# Tuning a helical minibinder against an LYR protein

The target is a Complex 1 LYR protein domain-containing protein from Bilateria, possibly a single domain of it: MANPLKEQVIKLYKTLLYLGRDYPQGAAYFRGRLKSAFMKNKDEMDPEKIQKLVARGDFVIKELEALYFLRKYRAMKKRYFDPEKKSDS

The starting design is a 65-residue minibinder: SEEERERLARQIRILISLVLRLIRAFERVMREAGPSPEERDRLWDRLFEFAGEILDQIFEFLEQM

The binder's two helices lie across a mostly helical site. The target offers hydrophobic residues such as Leu12, Leu16, Leu19 and Phe30, alongside charged ones such as Arg33, Arg56 and Asp58. All structures and binding effects here are inferred by computation, not observed.

Each candidate is compared with the baseline, the best design so far. Mutations always refer to the binder.

## The middle of helix 2 and the flanks of helix 1

Assume p.Glu49Ile is introduced in helix 2. Is binding predicted to drop?

Result: No, it is predicted to stay level. Glu49 grazes target Tyr29 and Arg33, while isoleucine rests against Tyr29. Binder Phe48 gains target Leu16, but lost packing elsewhere may offset these gains. Glu49 stays.

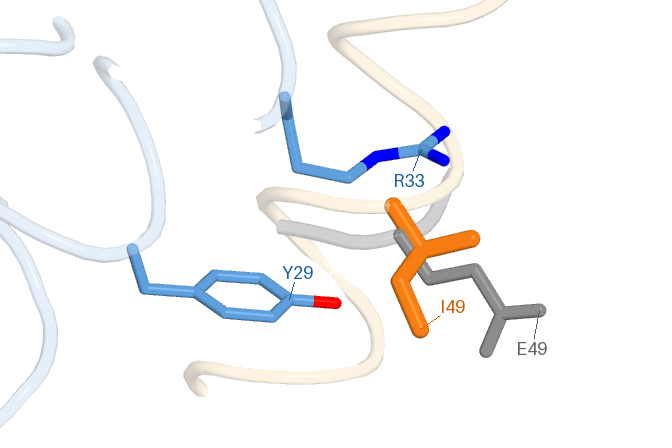
The p.Glu49Ile mutation, with the old side chain gray, the new one orange, and target Tyr29 and Arg33 blue. These views use one predicted model apiece and draw its polar contacts as dashes; a bond that most other predictions lack is treated as absent in the text.

Is p.Ala9Trp, early in helix 1, an improvement over the baseline?

Result: No, it is a predicted step backward. Ala9 just reaches target Leu5, and tryptophan cannot be placed reliably. Crowding is possible, but no contacts confirm it.

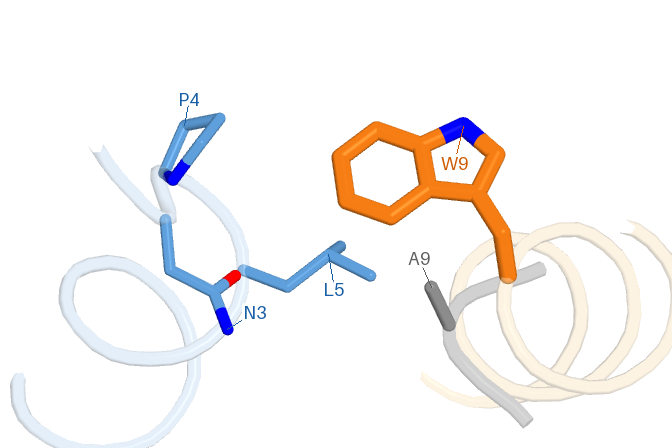
Position 9 in p.Ala9Trp, beside target Asn3, Pro4 and Leu5.

Does p.Phe48Ile, midway along helix 2, gain or lose affinity?

Result: It makes a large predicted gain and becomes the baseline. Phe48 meets target Gly20, Tyr23, Gly26, Tyr29 and Phe30; isoleucine meets Tyr23, Phe30 and Arg33. Meanwhile, binder Trp44 adds target Asp22, Pro24 and Phe30. Removing the ring may let this neighbor settle in, outweighing some packing lost elsewhere.

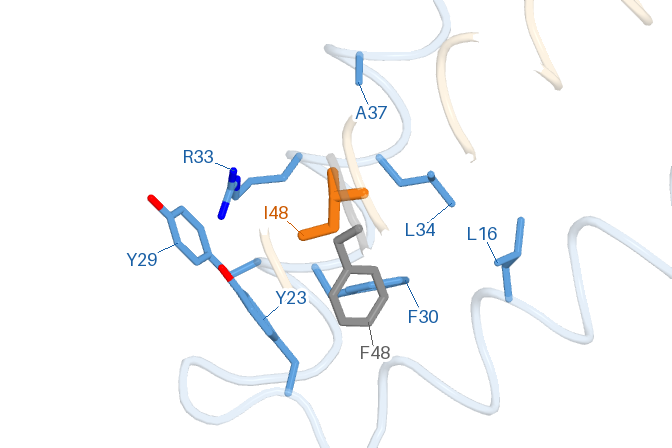
The p.Phe48Ile site, with target residues including Tyr23, Phe30 and Arg33.

True or false: p.Phe26Lys, in helix 1, would cost some binding.

Result: True, and the predicted loss is large. Phe26 lies against target Leu19, whereas lysine has no dependable modelled position. A charge probably suits this oily patch poorly. Phe26 stays.

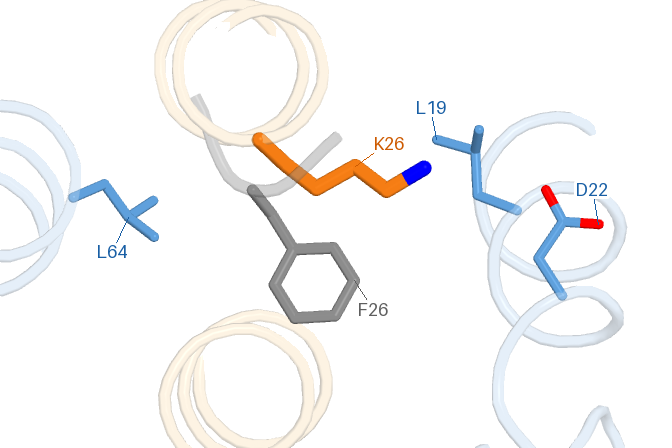
The p.Phe26Lys site, with target Leu19, Asp22 and Leu64.

## Position 50 and the binding faces of both helices

Assume p.Phe50Asp and p.Gln57Ser enter helix 2 together. Is binding predicted to drop?

Result: No, it is predicted to hold steady. Position 50 trades packing against target Arg56 and Gly57 for a salt bridge to Arg56. Serine loses glutamine's hydrogen bond to target Lys49 and most of its packing. The bridge and new helix 1 contacts may compensate. Neither mutation is kept.

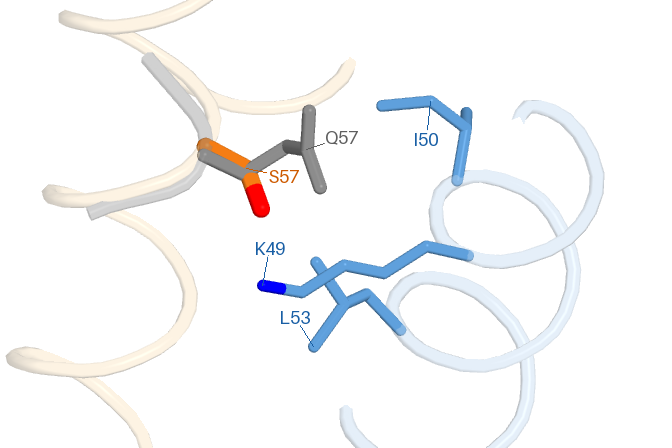
The p.Gln57Ser site, with target Lys49, Ile50 and Leu53.

Does pairing p.Val19Ala in helix 1 with p.Phe50Leu improve on the baseline?

Result: Yes, predicted binding improves, and both carry forward. Ala19 keeps target Leu12 but releases Leu16. Leu50 shifts from target Arg56 and Gly57 to Gly57 and Val60, while binder Ile54 gains target Leu53. Smaller side chains may seat the helices better, though neither mutation can take the credit alone.

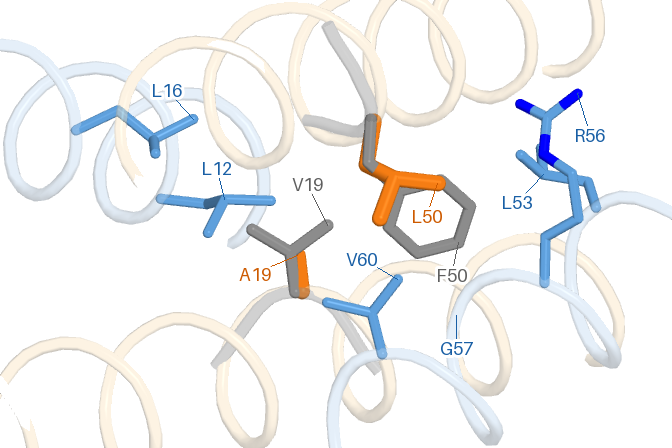
The p.Val19Ala and p.Phe50Leu sites, with target Leu12, Leu16, Leu53, Arg56, Gly57 and Val60.

Does combining p.Leu50Phe with p.Phe59Tyr, farther along helix 2, gain or lose affinity?

Result: It loses predicted affinity, so neither is kept. Phe50 reaches target Leu53 and Arg56 but gives up Val60. Tyr59 retains target Phe38 and loses Val9. Either the bulk at 50 or the hydroxyl at 59 could be responsible.

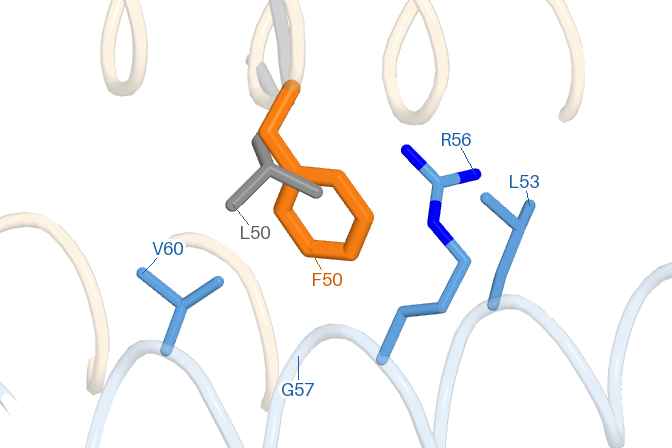
The p.Leu50Phe site, with target Leu53, Arg56, Gly57 and Val60.

True or false: p.Leu20Phe in helix 1, together with p.Leu50Phe, would weaken binding.

Result: True, computed binding falls, and the baseline stands. Leu20 contacts target Leu12, and phenylalanine adds Lys11 and Thr15. Phe50 again leaves target Val60. Both losing pairs share Phe50, which makes it a suspect without isolating its effect.

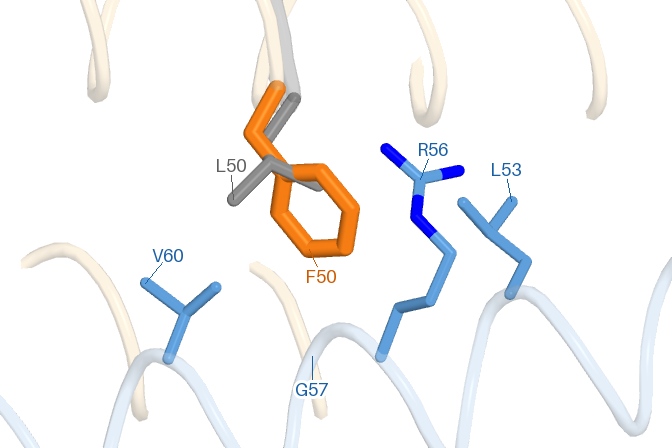
Target Leu53, Arg56, Gly57 and Val60 around p.Leu50Phe.

## The C-terminal stretch of helix 2

Assume p.Glu60Arg is introduced. Is binding expected to drop?

Result: No, it is expected to stay level. Glu60 has no stable partner in this baseline, while arginine hydrogen-bonds to the backbone of target Lys42. Competition from water may make that bond worth little. Glu60 stays.

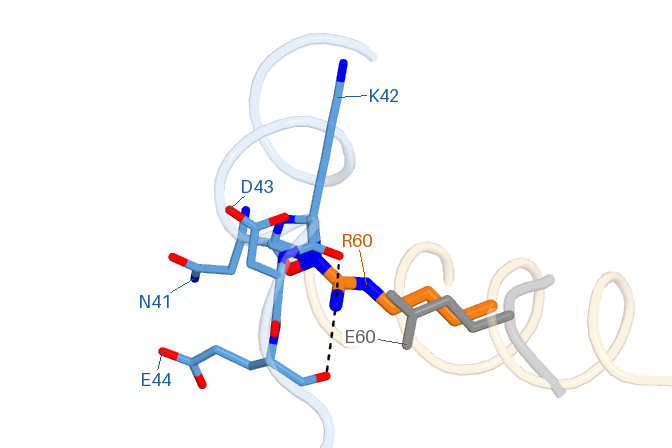
The p.Glu60Arg site, with target Asn41, Lys42, Asp43 and Glu44.

Is p.Leu55Met an improvement over the baseline?

Result: No, predicted binding is on par. Both side chains touch target Leu12, Tyr13 and Leu16, and methionine exchanges Leu34 for Phe38. The pocket seems to accept either hydrophobic shape. Leu55 stays.

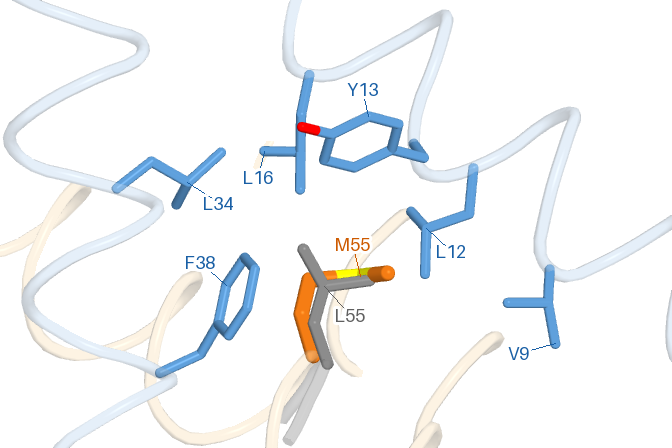
The p.Leu55Met site, with target Val9, Leu12, Tyr13, Leu16, Leu34 and Phe38.

Does p.Asp56Ala gain or lose affinity?

Result: It gains predicted affinity and joins the baseline. Aspartate contacts target Phe38; alanine also nestles against Asn41 and Lys42. In helix 1, binder Gln11 and Leu15 pick up target Ile50. Removing the acid plausibly avoids the cost of stripping water from a charge beside a hydrophobic ring.

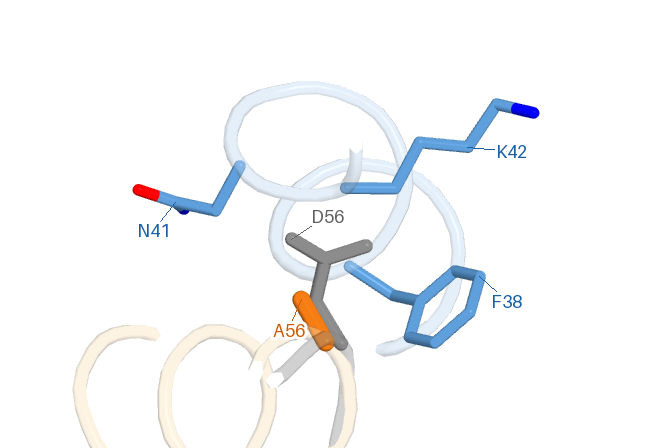
The p.Asp56Ala site, with target Phe38, Asn41 and Lys42.

True or false: p.Phe59Met would cost some binding.

Result: False; modelled binding is retained. Both residues lean on target Phe38, suggesting that this contact needs no aromatic partner. Phe59 stays.

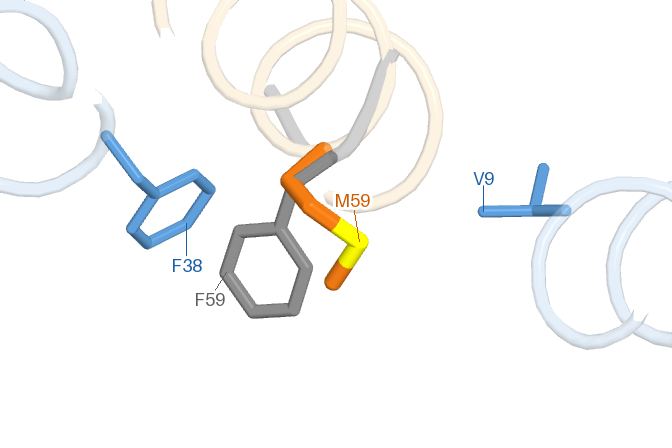
The p.Phe59Met site, with target Val9 and Phe38.

## The center and rim of the interface

Assume p.Leu18Phe is introduced midway along helix 1. Is binding predicted to drop?

Result: Yes, it is predicted to drop. Leu18 covers target Val54 and Gly57. Phenylalanine adds Asp58 and Ile61, but binder Gln11 and Leu15 lose target Ile50, and Leu15 also loses target Leu53. The ring may prop the helix away from the surface. Leu18 stays.

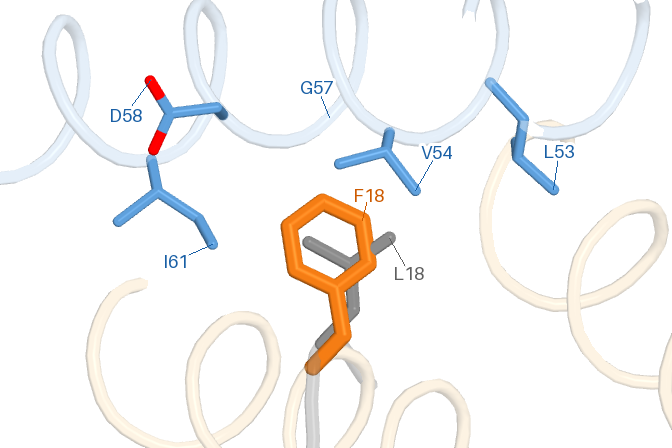
The p.Leu18Phe site, with target Leu53, Val54, Gly57, Asp58 and Ile61.

Is p.Ile48Leu, in helix 2, an improvement?

Result: No, it is predicted to match the baseline. Leucine keeps target Tyr23, Phe30 and Arg33 and adds Leu34, while binder Trp44 loses target Gly20. Either aliphatic shape appears to fit. Ile48 stays.

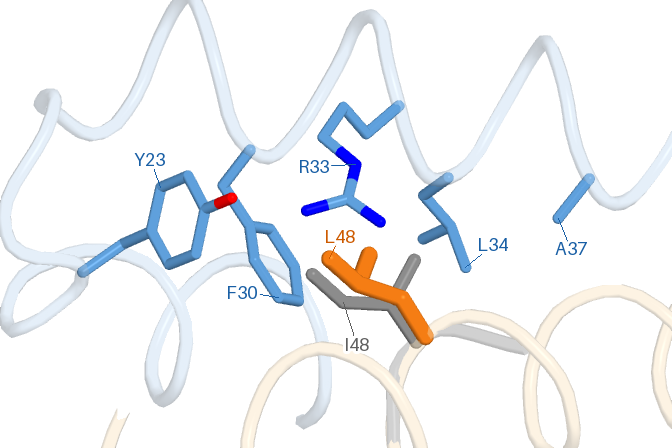
The p.Ile48Leu site, with target Tyr23, Phe30, Arg33, Leu34 and Ala37.

Does the adjacent p.Glu49Asp gain or lose affinity?

Result: Neither; predicted affinity is about the same. In this baseline, Glu49 forms a salt bridge with target Lys40, while the shorter aspartate only skims Arg33 and Ala37. The bridge seems dispensable, though Glu49 remains.

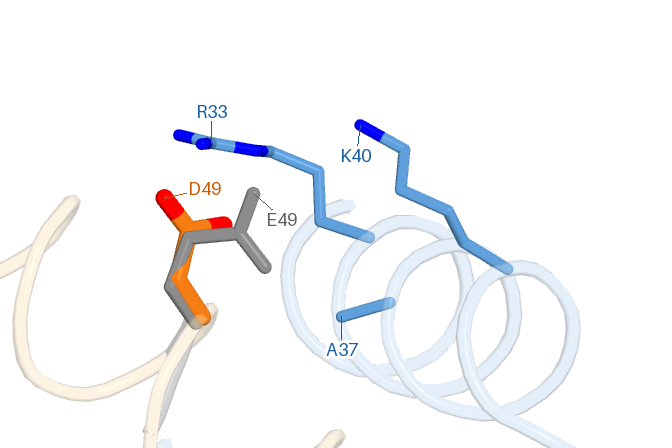
The p.Glu49Asp site, with target Arg33, Ala37 and Lys40.

True or false: p.Ala56Tyr with p.Glu60Trp, both late in helix 2, would cost binding.

Result: False; binding is predicted to hold. Tyrosine meets target Phe38, Asn41 and Lys42, as alanine does. Glu60 now touches target Met45 and sits near the like-charged Asp43, while tryptophan finds no lasting partner. Small size seems unnecessary at 56, although the two effects could cancel. Neither is kept.

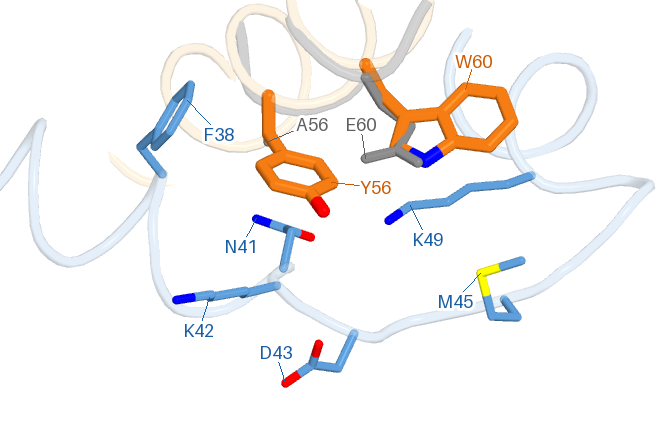
The p.Ala56Tyr and p.Glu60Trp sites, with target Phe38, Asn41, Lys42, Asp43, Met45 and Lys49.

Assume p.Arg13Phe is introduced in helix 1. Is binding predicted to drop?

Result: No, it is predicted to stay level. Arg13 lies against target Leu5, while phenylalanine only brushes Leu5 and Gln8, probably burying too little to help. Arg13 stays.

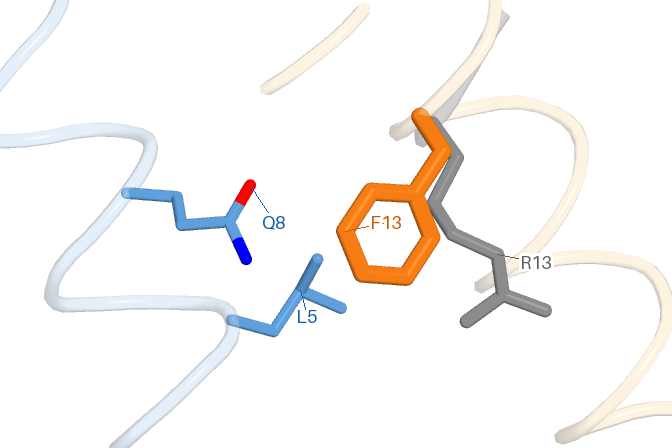
The p.Arg13Phe site, with target Leu5 and Gln8.

## The whole interface

The best design carries p.Val19Ala, p.Phe48Ile, p.Phe50Leu and p.Asp56Ala, and ranks far above the start in predicted binding: SEEERERLARQIRILISLALRLIRAFERVMREAGPSPEERDRLWDRLIELAGEILAQIFEFLEQM

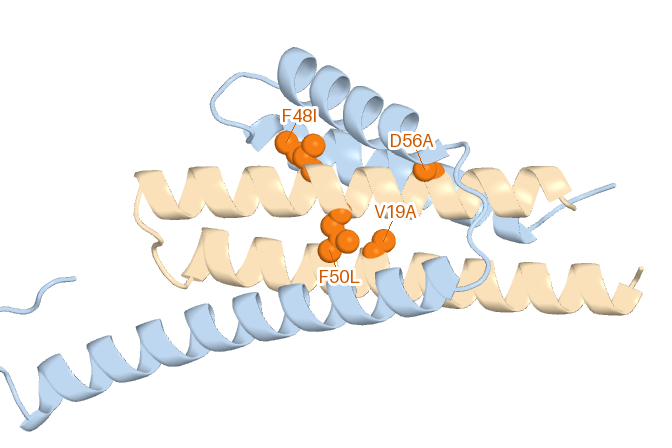
The final complex, with the target pale blue, the binder pale orange, and side chains that differ from the start as orange spheres.

The predictions favor a well-fitted hydrophobic face. The clearest preference is isoleucine or leucine at binder position 48, with binder Trp44 spread across the target's Tyr23 and Phe30 patch. They also favor Phe26 against target Leu19, Leu18 over target Gly57, Ala19 and Leu50 as a pair, and an uncharged residue at 56 beside target Phe38. Binder Leu55 and Phe59 supply hydrophobic packing that methionine can match.

In the model, binder Arg21, Asp45, Arg46 and Glu53 form salt bridges with target Asp58, Arg33, Glu63 and Arg56, respectively, but their worth is untested. Binder positions 13, 49 and 60 tolerate the substitutions tried.

The predictions argue against lysine at 26, aspartate at 56, tryptophan at 9, and phenylalanine at 18, 48 and probably 50. A larger side chain can touch more of this target and still lower predicted affinity, so check what its neighbors lose.